The target is Archease, a bacterial protein.

Target sequence: MRYRYIDHTSDLGVEIYGQNLEALFANSLFAIFDNILDLNTVAIKETRKIELSGSTTEDLLMDWLRELVFIFATQFFIAKQVDQIVIKDNKLSAQISGERFDAARHKIKIEIKTPTYYMFKIDQTDKGYQATVVFDV

Starting minibinder: MSSAESLRRLYEKFKRSKNFPEEFSEFRKLVDSQEYKSDEEKEMVIKFLEDQMKSEYEKRFLKR

Predicted complex (target, then binder):
């Protein structure tokens, strides 16, 4: 299971899982775009590189989520998958792939405005990592 | 430098700036200079940036 919904009033709340931090971040990308549209309609045509650094792992995850929303909102890039991701010393280097939104082929299900710090956390579990994120929609 | 990289750099510059109206004019000019499929797409990008900047400005500058 990559993510599940959590009960929340008017926003989108998710709990995201990963066996390690890289899997957690990759599954968080999936959680965003799986909610925006039907990923079965998305082809792999383009790539993007993302490089980030943060003070903590939680700050790094927040900046990762913000960057994904930013490139969708400003470039219309739909990220379908993470090709490579390395997280070390609170630095992230990733390549993601997908395609530009095309209104003839893609239908927006939910508009995500921003991830929020409300209930935002990363926990270690016996199965790896778990993150709670609430998005303003 | 890609369009997204330019917008992101300008957004980071805004987060450190005290001159909100001037920084926003730069965003609009940058978006207007880019190839979008329609005026509707341009306005969606501009609205997103406006909302992000307003939220940041209120957090940093405006108090209640």
């Amino acid at each position: 299971m990559r993510y599940r919904y959590i009960d929340h009033t008017s926003d989108l709340g998710v709990e995201i899982y990963g066996q390690n931090l890289e899997a957690l971040f990759a599954n968080s990308l999936f959680a965003i775009f799986d909610n925006i549209l039907d990923l079965n309609t998305v082809a792999i045509k383009e790539t993007r590189k993302i490089e980030l650094s943060g003070s903590t792992t939680e700050d790094l995850l927040m900046d990762w989520l913000r960057e994904l929303v930013f490139i969708f909102a400003t470039q219309f890039f739909i990220a379908k998958q993470v090709d490579q991701i390395v997280i070390k010393d609170n630095k992230l280097s990733a390549q993601i792939s997908g395609e530009r939104f095309d209104a003839a082929r893609h239908k927006i299900k939910i508009e995500i405005k921003t991830p929020t710090y409300y209930m935002f956390k990363i926990d270690q579990t016996d199965k790896g990592y778990q993150a709670t994120v609430v998005f303003d929609v | 430098m890609s369009s997204a990289e330019s917008l992101r750099r300008l957004y980071e510059k805004f987060k450190r700036s005290k001159n909100f109206p001037e920084e926003f004019s730069e965003f609009r000019k940058l978006v207007d200079s880019q190839e979008y499929k329609s005026d509707e797409e341009k306005e969606m990008v501009i609205k997103f940036l406006e909302d992000q900047m307003k939220s940041e400005y209120e957090k940093r500058f405006l108090k209640r």

All structures here were predicted, and each effect on binding was judged from those models rather than measured.

The first mutant, S55Q, left predicted affinity essentially unchanged. In the binder's third helix, Ser55 had made no steady contact, and the longer glutamine only grazed the target's Thr114 and Asp136. It was not kept.

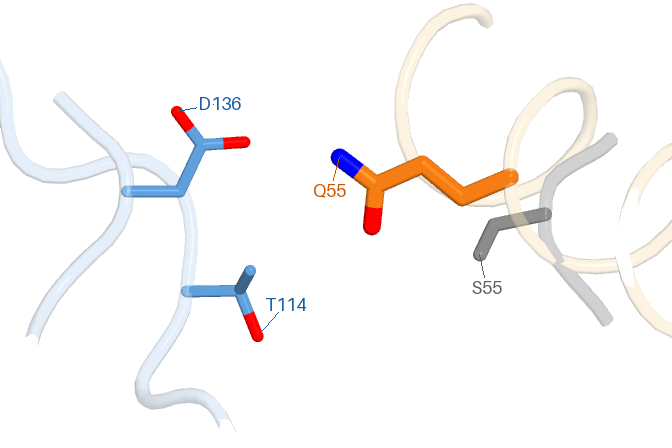
S55Q near the target's Thr114 and Asp136, with the old side chain in gray, the new one in orange and target residues in blue. Only one of the repeated predictions is pictured each time, with dashes for its possible hydrogen bonds; the description keeps to bonds found in a majority of the models.

Y36L/L49N had lower predicted affinity and was dropped. The binder's loop residue Tyr36 had rested against the target's Phe76, while Leu49 in helix 3 had brushed the target's Phe70 and Thr74. The mutant could not be placed reliably, so whether the lost ring or the new polar group mattered more was unclear.

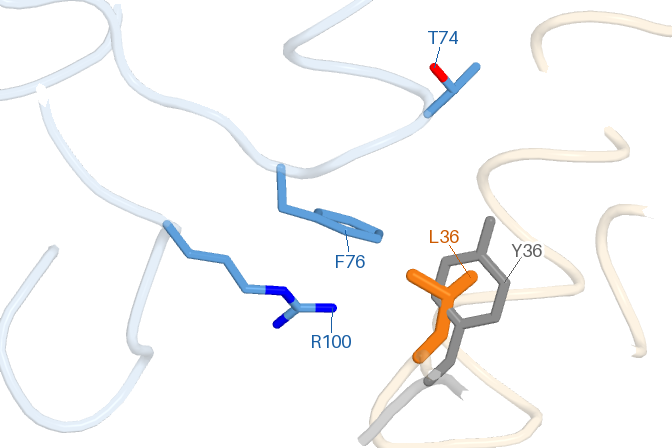
Y36L laid onto the earlier pose, with the target's Thr74, Phe76 and Arg100.

With M44I, predicted affinity rose, making this the best design so far. Both side chains packed against the target's Phe76 from helix 3, so the contacts did not explain the gain. Isoleucine is branched and less flexible than methionine, and may have fitted the ring more snugly.

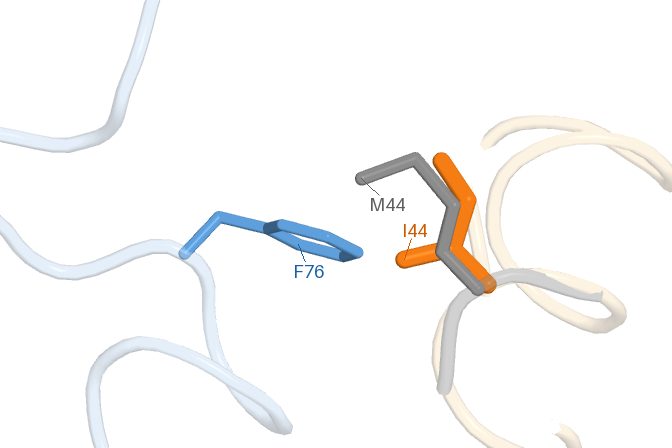
M44I beside the target's Phe76.

A4P/R8K/F48L brought much lower predicted affinity and was discarded. In the binder's first helix, Ala4 had touched the target's Gln75, and Arg8 had formed a salt bridge with Glu67 while lying against Phe70. The binder's Phe48 had covered the target's Val69, Phe70, Ala73 and Thr74. No dependable pose emerged. Proline can disrupt a helix, lysine lacks arginine's flat tip and leucine covers less surface, so any of them could have contributed.

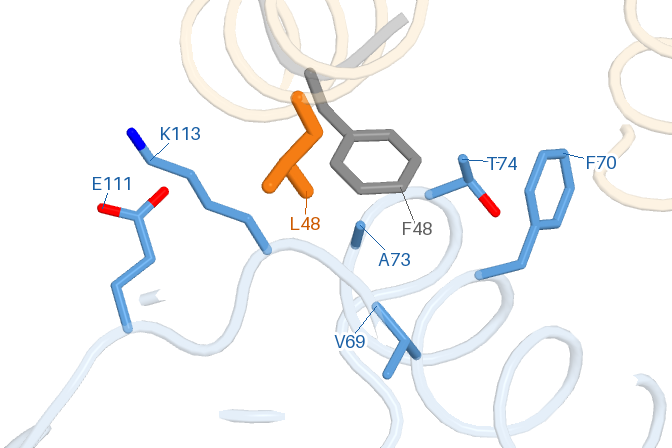
F48L laid onto the earlier pose, with target residues including Val69, Phe70, Ala73 and Thr74.

Predicted affinity fell sharply for Y36M/E41R, which was also set aside. The binder's Tyr36 and Glu41 had both packed against the target's Phe76, with the tyrosine hydrogen bonding to the backbone of Thr74 and the glutamate pairing with Arg100. The mutant's position was uncertain, but replacing an attraction to Arg100 with another positive charge was a plausible cost.

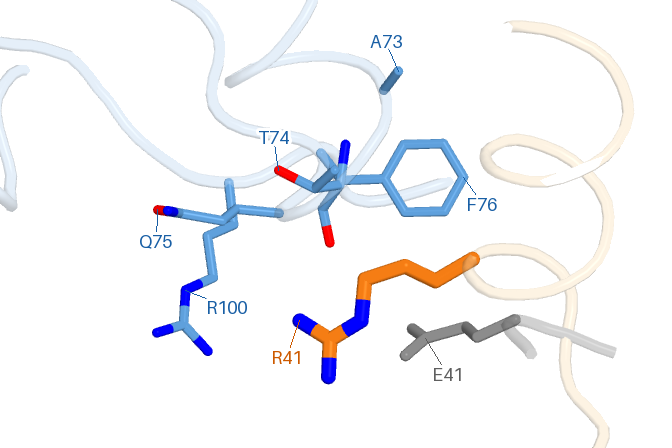
E41R with target residues including Thr74, Phe76 and Arg100.

V45T/D51S/K59H, all in helix 3, raised predicted affinity and became the best design so far. Val45 had packed against the target's Thr74 and Phe76, whereas threonine hydrogen bonded to the backbone of Ala73. The other positions had lacked steady contacts. Now Ser51 met the target's Lys113 and Thr114 and hydrogen bonded to Asp136, a partner that aspartate would tend to repel, and His59 lay against the target's Tyr117.

The binder also shifted. Its Lys47 gained a salt bridge with the target's Glu111, while its Tyr36 and Gln52 lost their hydrogen bonds to the target's backbone. No single mutation could be credited.

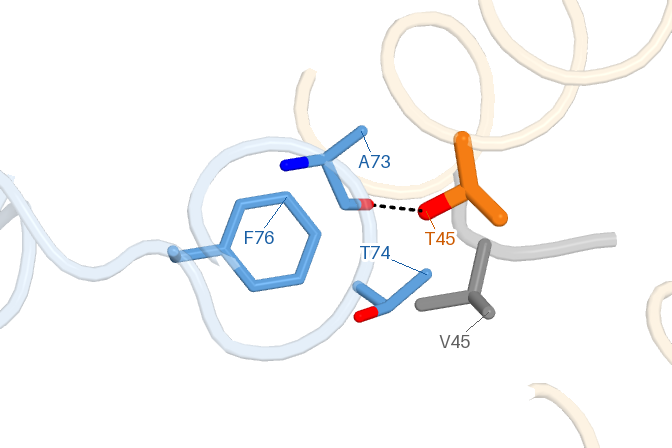
V45T with the target's Ala73, Thr74 and Phe76.

R8Y/E40A/E41A was far lower in predicted affinity, had no trustworthy pose and went no further. The binder's Glu40 had only skimmed the target, but Arg8 and Glu41 had held salt bridges to the target's Glu67 and Arg100. Neither tyrosine nor alanine could supply those charges, which probably hurt.

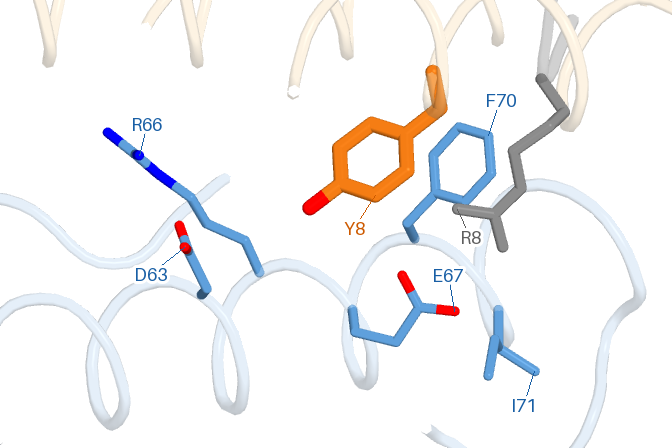
R8Y with target residues including Arg66, Glu67 and Phe70.

E56K made no real difference to predicted affinity and was not retained. The binder's Glu56 had formed a salt bridge with the target's Arg66, while lysine found no steady partner. That bridge apparently contributed little, perhaps because water competes well for exposed charges.

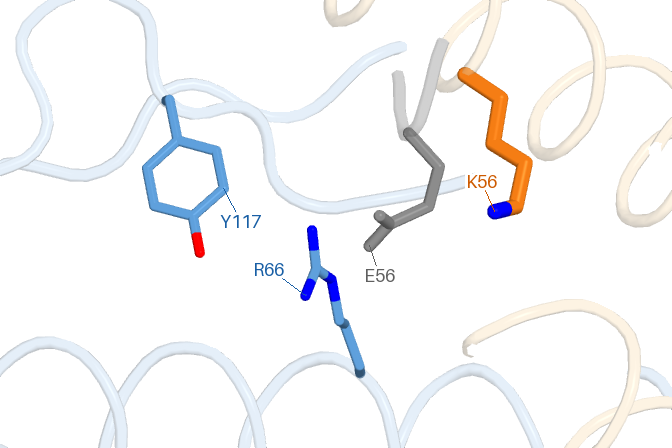
E56K near the target's Arg66 and Tyr117.

Higher predicted affinity made E40Q/Q52E the best design so far. In helix 3, Gln40 settled against the target's Phe101, which glutamate had only grazed. Glu52 kept glutamine's hydrogen bond to the target's Thr114 and turned simple packing against Arg66 into a salt bridge. A neutral group beside a ring and an acid beside an arginine both made chemical sense, though neither was tested alone.

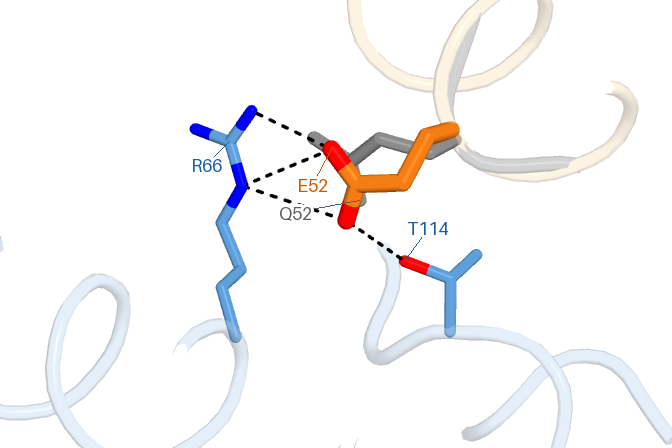
Q52E with the target's Arg66 and Thr114.

K15E lowered predicted affinity steeply and was dropped. Lys15, in the binder's first helix, had made only glancing contact with the target's Arg66, and glutamate formed a salt bridge with it, so the contacts did not account for the loss. One possibility was crowding of negative charge, since the binder's Glu52 and Glu56 already shared that arginine.

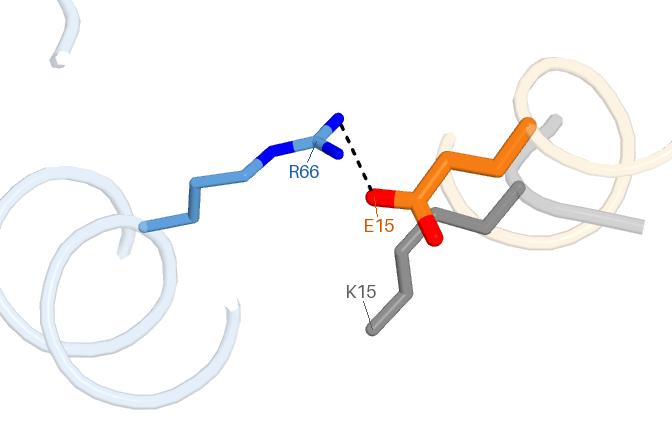
K15E beside the target's Arg66.

For R8Q/E41V/I44F, predicted affinity was much lower, and the mutant was discarded without a reliable pose. It again removed the charges that paired with the target's Glu67 and Arg100. It also put a bulky ring where the binder's Ile44 had fitted against the target's Ala73 and Phe76, possibly crowding that spot.

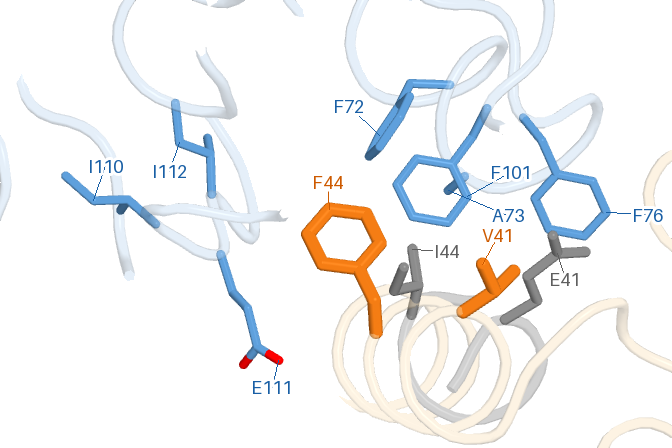
I44F and E41V with target residues including Phe72, Ala73, Phe76 and Phe101.

Y36F held predicted affinity about level and was not adopted. Phenylalanine packed against the target's Phe76 just as tyrosine had, suggesting that the hydroxyl was dispensable at this stage.

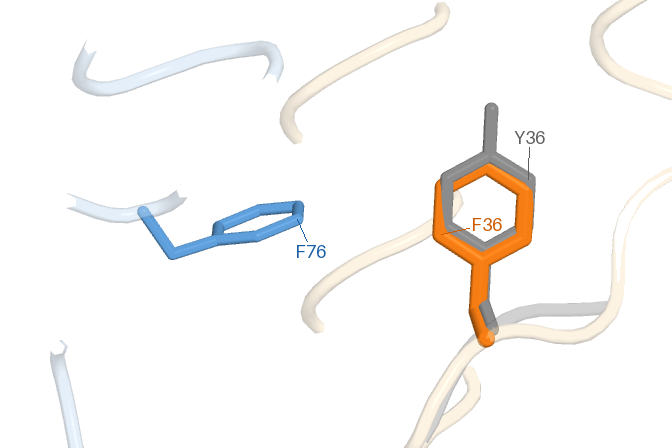
Y36F beside the target's Phe76.

Predicted affinity went down with Y11V/F48L/E56K, so it was left behind. In the binder's first helix, Val11 still touched the target's Phe70 but lost tyrosine's hydrogen bond to Arg66. Leu48 kept the target's Val69 and Ala73 and reached Lys113, but let go of Phe70. The binder's Lys56 now sat near the like charge of Arg66. Since E56K alone had been harmless in an earlier design, the lost aromatic rings were the likelier cause.

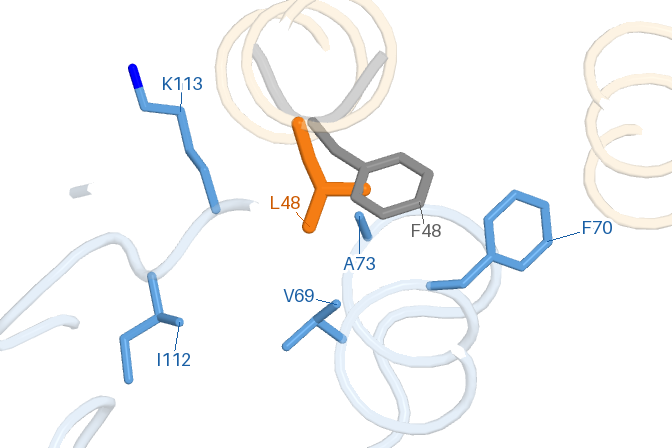
F48L with target residues including Val69, Phe70, Ala73 and Lys113.

P21G/Y36F/S55Q improved predicted affinity and took over as the best design so far. Position 21, in the binder's second helix, made no steady target contact before or after, and Phe36 kept the packing against the target's Phe76. Gln55 lay against the target's Thr116, which serine had only brushed, and the binder's Phe48, Ser51 and Glu52 adjusted around the target's Thr114. Y36F and S55Q had each been neutral alone, the latter before the pose shifted, so the gain may have come from the combination or from an indirect effect of the glycine.

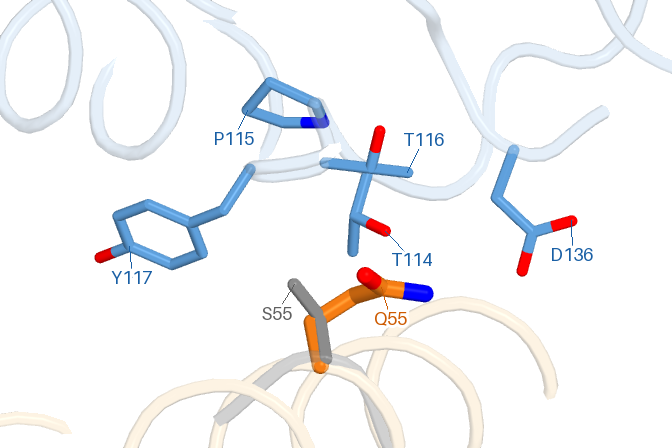
S55Q with target residues including Thr114, Thr116 and Tyr117.

Y11D/F48M suffered a large drop in predicted affinity and was not kept. The binder's Asp11 still touched the target's Phe70, but a small charged group is a poor substitute for a ring against a nonpolar surface. Met48 retained the target's Phe70 and Ala73 while losing Val69 and Thr114. The binder's Phe36 also came away from the target's Phe76.

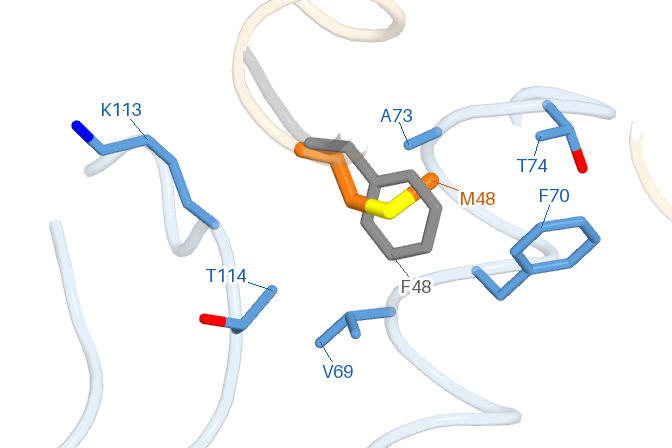
F48M with target residues including Val69, Phe70, Ala73 and Thr114.

F36N/K37A/F48L gave far lower predicted affinity and was set aside. In the binder's loop, Asn36 traded packing against the target's Phe76 for a backbone hydrogen bond to Arg100. Ala37 removed a positive charge near that arginine and touched Phe76 instead. Leu48 moved toward the target's Phe72 and Lys113, giving up Val69, Phe70 and Thr114. The new contacts seemingly could not make up for the missing rings.

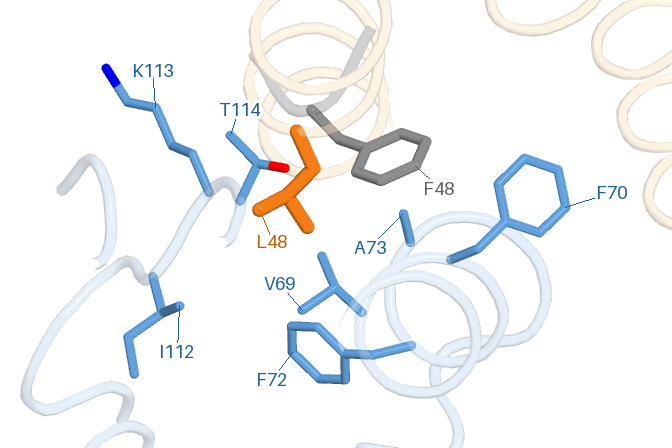
F48L with target residues including Val69, Phe70, Phe72 and Lys113.

With K47R, predicted affinity stayed about the same, and the mutation was not carried forward. Like lysine, arginine packed against the target's Lys113 from helix 3, and it added a salt bridge to Glu111 that brought no evident benefit.

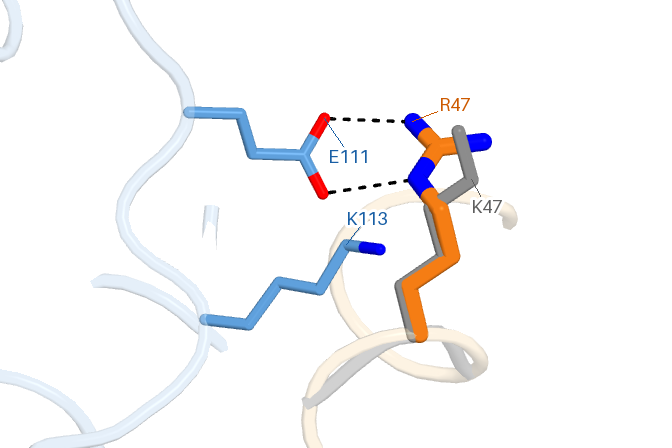
K47R with the target's Glu111 and Lys113.

The best design overall carried P21G/Y36F/E40Q/M44I/V45T/D51S/Q52E/S55Q/K59H. Its interface was confidently modelled, and its predicted affinity was much higher than that of the starting design.

Final sequence: MSSAESLRRLYEKFKRSKNFGEEFSEFRKLVDSQEFKSDQEKEITIKFLESEMKQEYEHRFLKR

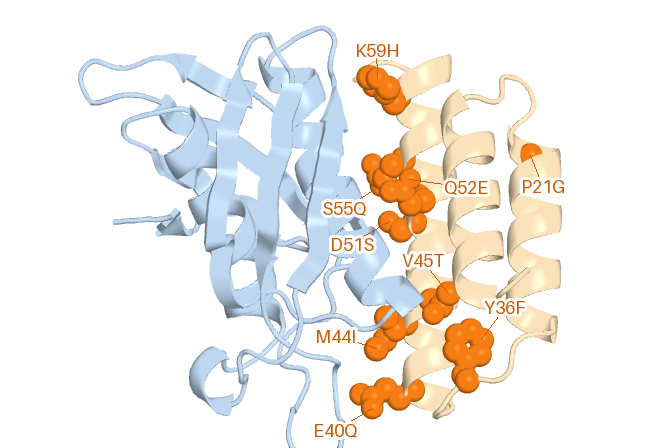
The final complex, with the target in pale blue, the binder in pale orange and side chains that differ from the start as orange spheres.

Overall, the predictions favored covering the target's nonpolar surface around Phe70 and Phe76 with the binder's Phe48, Tyr11, Ile44 and an aromatic ring at position 36. They also favored keeping the binder's Arg8 opposite the target's Glu67, and its Glu41 opposite Arg100. Apart from M44I, this evidence came mostly from combined mutations. Polar side chains suited the surrounding sites, with the binder's Gln40 at the target's Phe101, Thr45 at the Ala73 backbone, Ser51 at Asp136, Glu52 at Arg66, Gln55 at Thr116 and His59 at Tyr117.

The changes to avoid, by these predictions, were replacing the aromatic rings with nonaromatic side chains, removing the charges at binder positions 8 and 41, and putting glutamate at position 15. A salt bridge was no guarantee of higher predicted affinity: adding one at position 47 or losing one at position 56 changed little.